Mutating a minibinder against a Bdellovibrionota FHA domain-containing protein

The target was an FHA domain-containing protein from Bdellovibrionota, possibly just one domain of it. Its site consisted of an exposed strand edge, the adjoining sheet face and nearby loops.

Target sequence: MIFYILVNQITTLFLSMNLLTTLTFDSEIASYLYGGPSEDVFFSVTNNRRTLAIKPSQKERLSNLLIITRTRKYYFDLKYDGMNPHQFIEVKDGVINHAMKELVTTSDYQILEGASSILFINKRDGPVTVNGQKLDKTDHLSKGVPIIFEGSRILN

Starting binder, 68 residues: MSEKRFTDEENGLTFVFLGDEPADQIADALEFFEELSEEYPNEEFLEAFERNRAALERLRARLERAAQ

Structure prediction before any mutation:
Amino acid sequence: MIFYILVNQITTLFLSMNLLTTLTFDSEIASYLYGGPSEDVFFSVTNNRRTLAIKPSQKERLSNLLIITRTRKYYFDLKYDGMNPHQFIEVKDGVINHAMKELVTTSDYQILEGASSILFINKRDGPVTVNGQKLDKTDHLSKGVPIIFEGSRILN
Amino acid sequence: MSEKRFTDEENGLTFVFLGDEPADQIADALEFFEELSEEYPNEEFLEAFERNRAALERLRARLERAAQ
Repeated sequence: MIFYILVNQITTLFLSMNLLTTLTFDSEIASYLYGGPSEDVFFSVTNNRRTLAIKPSQKERLSNLLIITRTRKYYFDLKYDGMNPHQFIEVKDGVINHAMKELVTTSDYQILEGASSILFINKRDGPVTVNGQKLDKTDHLSKGVPIIFEGSRILN
Repeated sequence: MSEKRFTDEENGLTFVFLGDEPADQIADALEFFEELSEEYPNEEFLEAFERNRAALERLRARLERAAQ
């Protein structure tokens, strides 16, 4: 699976205690920062320093993860999903694209597809939850991941 | 594979370096959290970013003291 990540994009990553999740980058990993206790999540970097392996040891206190490569910084929000964890993720740089294709429009939200990302537009009064994150108005989502709106899968 | 691990006990944060450049990586991370704070002014995100910034500043101070 490929994640096209925009600069300063917050990206949700779903983990499971039963499966390994890997992130592979186009450049070497220089450092990573986990915003929680080291005993909560197992991290390992491959010998070529391009892949980070991730496996939680518990499901409730997952935090953020900053990864600094030689070329870019990536911010991930780690969530637990025992049913559909991410497994083998290749990370690519996304670009902003003004030519957007409408995928879905309802009274509650609108979803647009760009070249590098999905744009989610909240049409409700007040914040909603999208992929485990509070969203007040509009945000970018990675292509190729499910969209979970208020606990319901609305796009594959 | 040479790595250095630092833990911030106040916020329970873990920082791992895969080389000999911790000061540069800390500065990069601090700048990045400032940029994120400008793009995501939501209270929940800002609180998380501030926890990370505070931990990184403490780690930077610890490294500076160790180098004296």

The binder's second strand paired with the target's A30 to Y34 stretch, while its two helices covered the surface around target L66 and Y75. All structures and binding effects here were computed estimates, which only experiments could confirm. Each candidate added binder mutations to the best design so far and was compared with it.

The first candidate carried V16T and F45Y. Strand residue V16 had paired with target Y32, and F45, in the second helix, had rested against target I10 and Q133. Compared with the start, the pair produced tighter predicted binding, and both were kept. The new residues had the same partners, and binder T14 lost hydrogen bonds, so the contacts did not explain the gain.

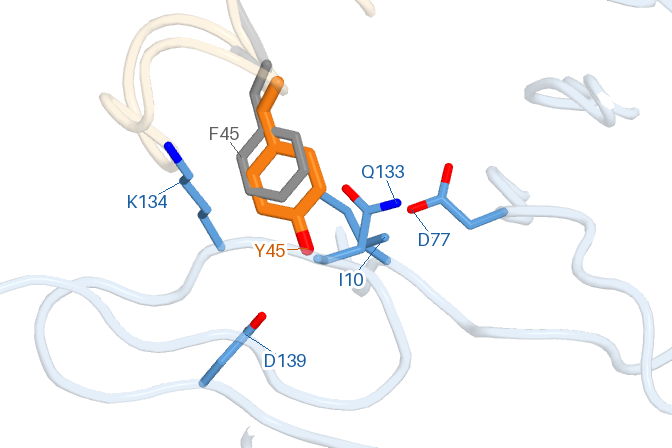
F45Y near target I10, D77 and Q133, with the old side chain gray, the new one orange and target residues blue. These views use one predicted model apiece and draw its polar contacts as dashes; the text goes by what most predictions agree on, which may be fewer bonds.

Next came F15Y and Y40W. Strand residue F15 had lain against target S31, Y32 and L33, while loop residue Y40 touched target I10 and hydrogen-bonded to N8's backbone. Predicted affinity moved downward. Y15 kept only target L33, and W40 reached target Q9, G132 and Q133 but lost the hydrogen bond. The larger ring may have crowded binder Y45, which left target Q133.

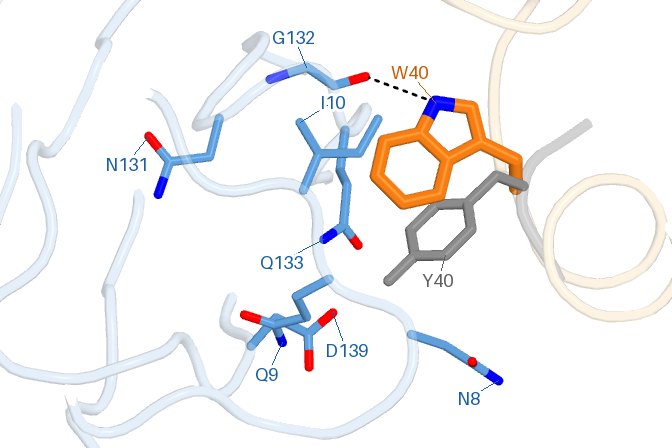
Y40W with target N8, Q9, I10 and Q133.

A29L, F32L, Y45F and L56I changed both helices. A29 had grazed target L66 and I68, F32 had covered target N8, L66, K73 and Y75, Y45 had met target I10 and Q133, and L56 target L33. The binder was expected to bind far less tightly. L29 gained packing, but L32 kept only target K73 and F45 only I10. Losing the broad ring at 32 was a plausible cause.

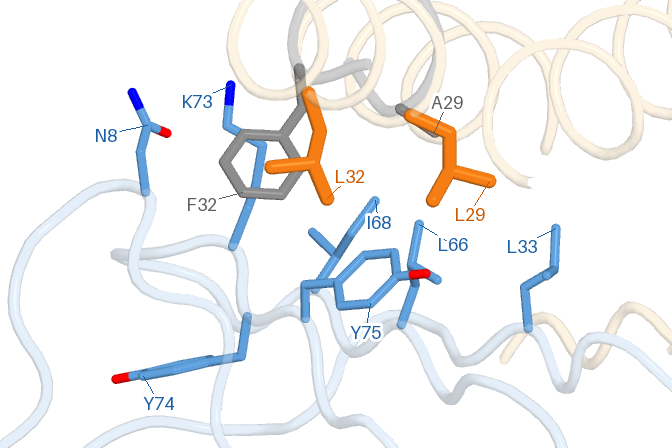
F32L and A29L with target L66, I68, K73 and Y75.

T14K and F49S followed. T14 had paired with target Y34 and touched S38, and F49, in the second helix, had leaned on target Y75. The result was worth noting because predicted binding was severely impaired. No reliable complex emerged, perhaps because serine left a hollow where the rings had met.

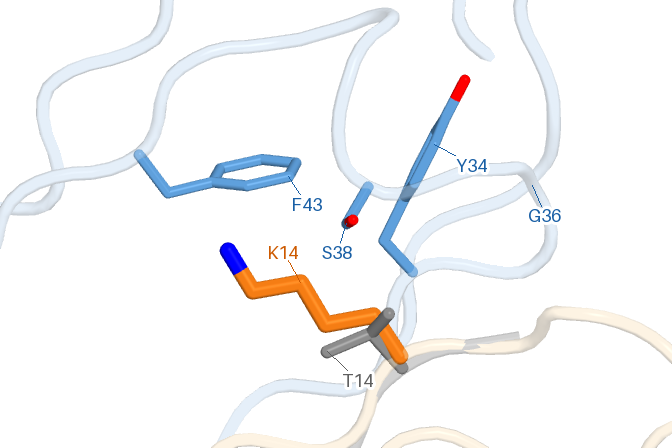
T14K with target Y34, G36 and S38.

Another candidate combined F15L, L36Q, Y45E and N52I. F15 had contacted the target's edge strand, first-helix L36 target N8 and Y75, Y45 target I10 and Q133, and second-helix N52 target L33 and, by hydrogen bond, N64. The computed binding call was a large loss. The binder could not be placed with confidence, possibly because polar groups had replaced hydrophobic contacts at 36 and 45.

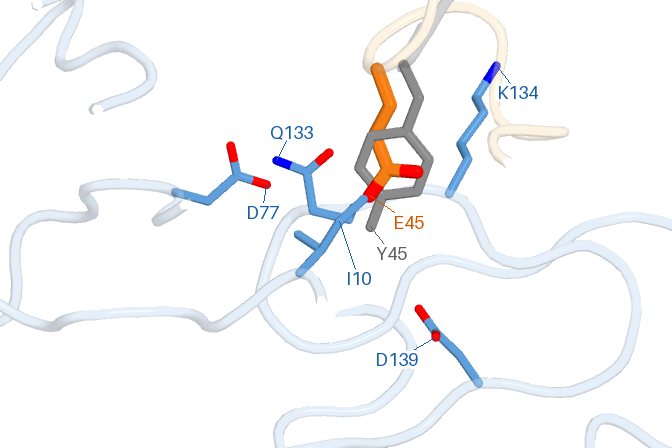
Y45E laid onto the earlier design's pose, near target I10, D77 and Q133.

L18D, G19E and Q25F came next. Just past the strand, L18 had nestled among target I29, A30, V45 and R49, with backbone hydrogen bonds to A30 and R49. G19 had no lasting partner, and first-helix Q25 had hydrogen-bonded to target S31. Following these mutations, modelled binding was greatly reduced. D18 formed a salt bridge with target R70 and F25 found packing, but these apparently could not replace the leucine and the lost hydrogen bonds.

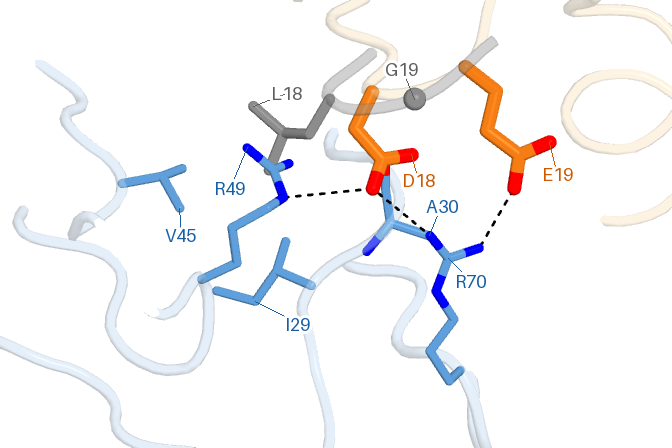
L18D and G19E with target I29, V45, R49 and R70.

Q25E and R51N altered the glutamine bonded to target S31 and a second-helix arginine that skimmed target G35, S63 and N64. Against the best design so far, they produced looser predicted binding. E25 hardly reached the target, and N51 had no lasting contact. Glutamate lacks glutamine's amide donor, which may explain the broken bonds to target S31.

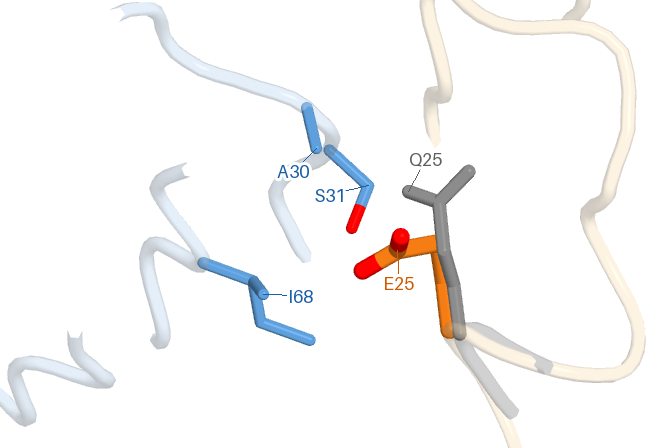
Q25E with target A30, S31 and I68.

E39I and F49H replaced a first-helix glutamate hydrogen-bonded to target N8 and the ring against target Y75. Under this pair, computed affinity fell. I39 merely touched target N8, and although H49 added a hydrogen bond to target Y75, binder F33 and N52 slipped off target L33. A polar ring may have suited this hydrophobic patch less well.

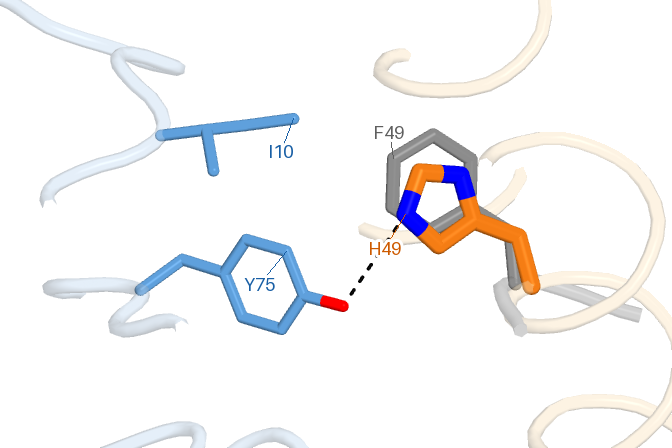
F49H with target I10 and Y75.

L13Q, F15E, F32H and N52Y were tried together. Strand residues L13 and F15 had touched target G35 and S31 to L33 respectively, F32 had covered the target's L66 and Y75 patch, and N52 had bonded to target N64. The binder was expected to bind much less tightly. No dependable arrangement was found, plausibly because so much hydrophobic surface had turned polar.

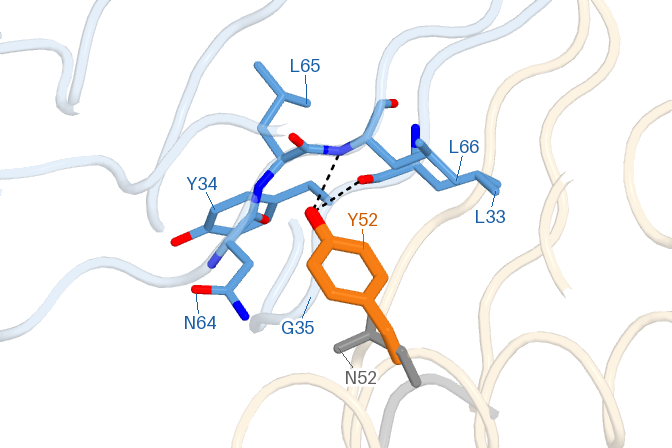
N52Y with target L33, N64 and L66.

F15W, F17Y and A29Y enlarged residues near the target's edge strand. F15 and F17 had both touched target S31, and A29 had grazed target L66 and I68. This candidate was interesting because predicted binding hardly moved, and it was not kept. W15 and Y29 hydrogen-bonded to target S31, and Y29 fitted against target L33, L66 and I68. Lost contacts, including binder L18 with target A30 and binder F33 with target Y75, may have cancelled those additions.

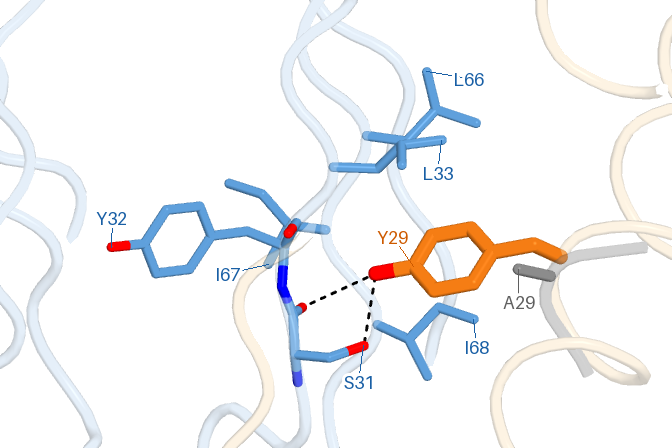
A29Y with target S31, L33, L66 and I68.

S2E and Y45I changed an N-terminal serine with no regular partner and the tyrosine against target I10 and Q133. The predicted call was a large loss. E2 only brushed target R49, and I45 held target I10 but not Q133. A short, branched side chain may have filled this spot less well than a ring.

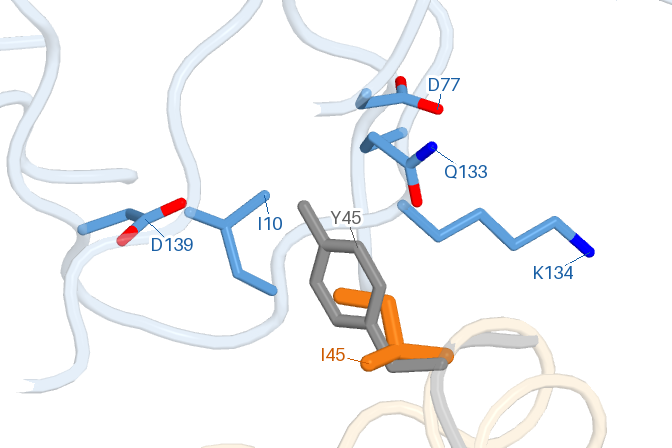
Y45I with target I10, D77 and Q133.

F33M and F49L replaced a ring in each helix. F33 had contacted target L33, L66 and Y75, and F49 had shared target Y75. Afterward, modelled binding was sharply reduced. L49 still met target Y75, but M33 made only glancing contact with target L33 and L66. Both replacements were hydrophobic, which suggested that size and shape mattered too.

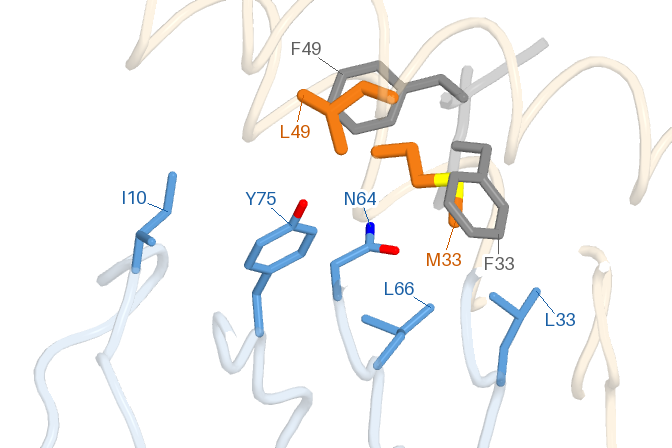
F33M and F49L with target L33, L66 and Y75.

Then came G12V, N42E and L56N. Strand residue G12 had skimmed target G36 to S38, loop residue N42 had bonded to the backbone of target K134, and L56 had touched target L33. The set produced far looser predicted binding, with no trustworthy placement. Valine may have crowded the target's loop, and asparagine was a poor chemical match for target L33.

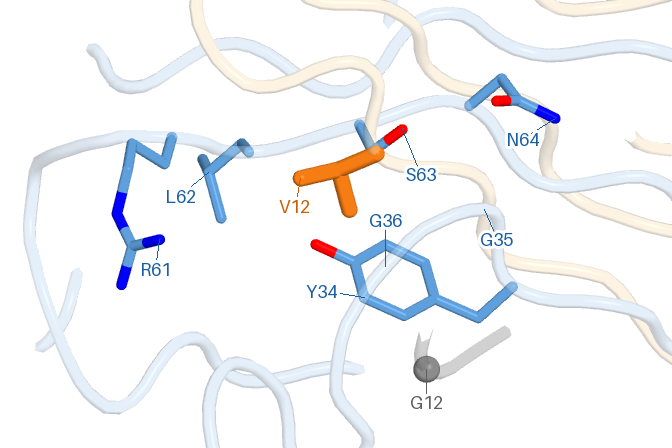
G12V laid onto the earlier design's pose, near target Y34, G35 and G36.

D28N, E44R and R51P changed helix residues that had only brushed the target, at K73, K134 and the N64 region respectively. Predicted affinity dropped steeply, and the model settled on no clear complex. Such light contacts explained little, but proline could have disrupted the second helix, and acids near target lysines were lost.

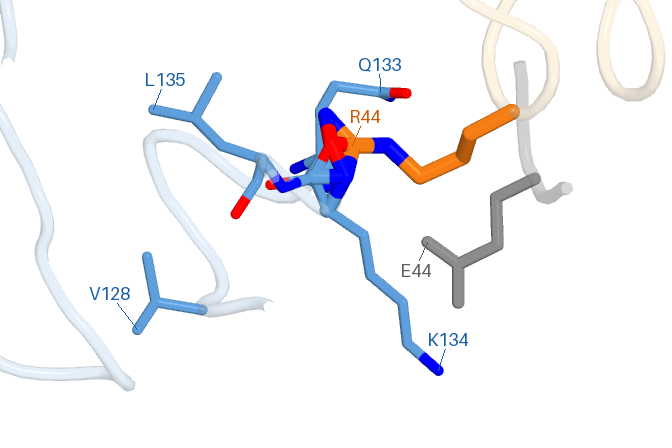
E44R with target Q133, K134 and L135.

Y45F and N52I were paired next. Y45 had met target I10 and Q133, and N52 had touched target L33 and bonded to N64. The binder was expected to bind far less tightly. F45 traded target Q133 for K137, and I52 scarcely reached target N64. Isoleucine could not supply the side-chain hydrogen bond, a likely contributor.

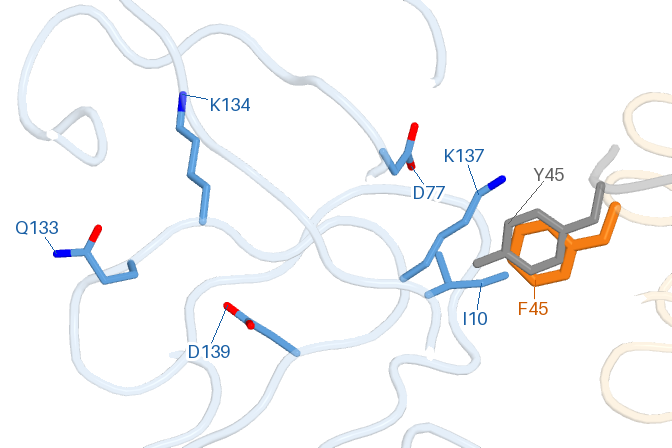
Y45F with target I10, Q133 and K137.

L13F, T14S, F33Y and Y45F spanned the strand and both helices. L13 had touched target G35, T14 target Y34 and S38, F33 target L33, L66 and Y75, and Y45 target I10 and Q133. The combination deserved a look because it improved predicted binding, and all four were carried forward. S14 preserved the strand pairing, Y33 kept target L66 and Y75, F45 kept target I10, and F13 made only light contact. Contacts thinned overall, leaving the gain unexplained.

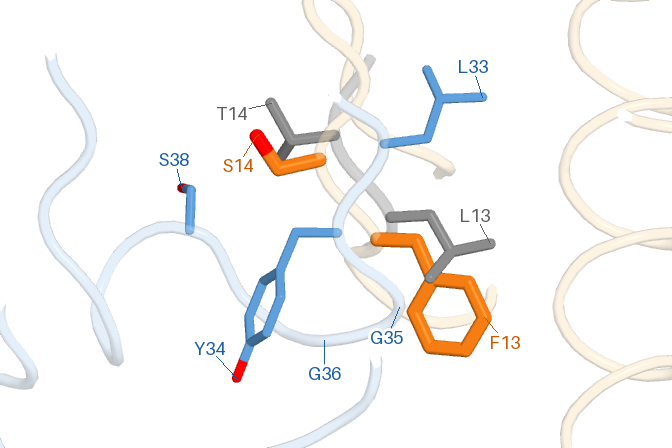
T14S and L13F with target Y34, G35, G36 and S38.

F15M, P22K and F45Y followed. F15 had by then touched only target L33 and F45 only target I10, while first-helix P22 had no steady partner. The computed call was a gain, and all three were kept. M15 held target L33, K22 stayed free, and Y45 added contact with target G132 and a hydrogen bond to D77. Binder E9 also bonded to target S38, and binder F13 to the backbone of target G36. These new bonds may have helped, though no mutation was tested alone.

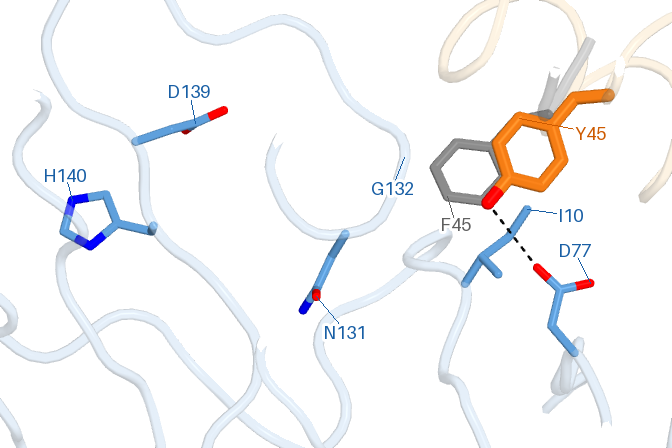
F45Y with target I10, D77 and G132.

E9P and L18F changed two loop residues. E9 had hydrogen-bonded to target S38, and L18 had sat among target I29, A30, V45 and R49. Following them, predicted binding was reduced. F18 added target Y32 but lost the backbone bond to R49, and P9 had no lasting contact. Binder G12 and F13 also lost their bonds to target G36, suggesting that the strand pairing had frayed.

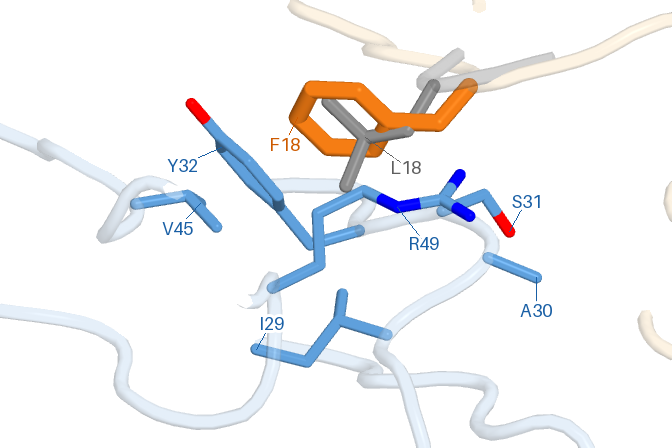
L18F with target I29, Y32, V45 and R49.

R5Q, G12V, S14D and Y45F each altered a hydrogen-bonding residue. First-strand R5 had bonded to target Y32, G12 to target G36, S14 to target Y34, and Y45 to target D77. Together they produced much looser predicted binding. All those bonds vanished and the binder shifted. Valine in place of glycine and aspartate, a poor strand former, plausibly unsettled the pairing.

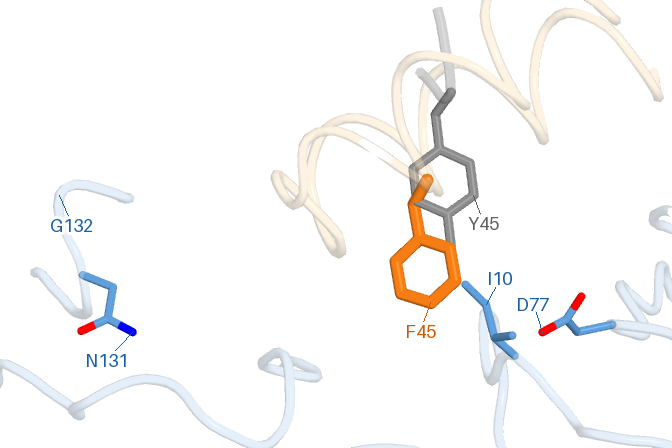
Y45F with target I10, D77 and G132.

The best design overall came from the F15M, P22K and F45Y candidate. It differed from the start by L13F, T14S, F15M, V16T, P22K, F33Y and F45Y, and was predicted to bind far better, with a confidently modelled interface.

Final sequence: MSEKRFTDEENGFSMTFLGDEKADQIADALEFYEELSEEYPNEEYLEAFERNRAALERLRARLERAAQ

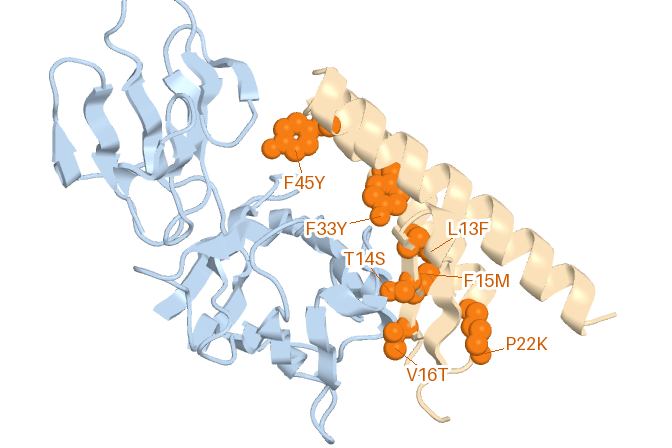
The whole final complex, with the target pale blue, the binder pale orange and side chains that differ from the start as orange spheres.

Mutations always came in groups, so single-position preferences remained inferences. The predictions favored a binder strand at 12 to 16 paired with target G36, Y34 and Y32, with glycine at 12, serine or threonine at 14, and leucine at 18 beside target I29 and V45. They favored hydrophobic side chains at binder 13, 15 and 56 over target L33, and aromatic rings at 32, 33 and 49, alongside leucine at 36, over the target's L66 and Y75 patch. Binder 45 did best as a ring against target I10, with tyrosine able to reach D77, though phenylalanine also appeared in an improved design.

Around that core, the predictions favored hydrogen bonds from binder E9, Q25, Y40 and N52 to target S38, S31, I10 and N64 respectively. They disfavored candidates that shrank the helix rings, put charges in the pairing strand or at hydrophobic contacts, placed proline in the second helix, or traded hydrogen bonds for bulk.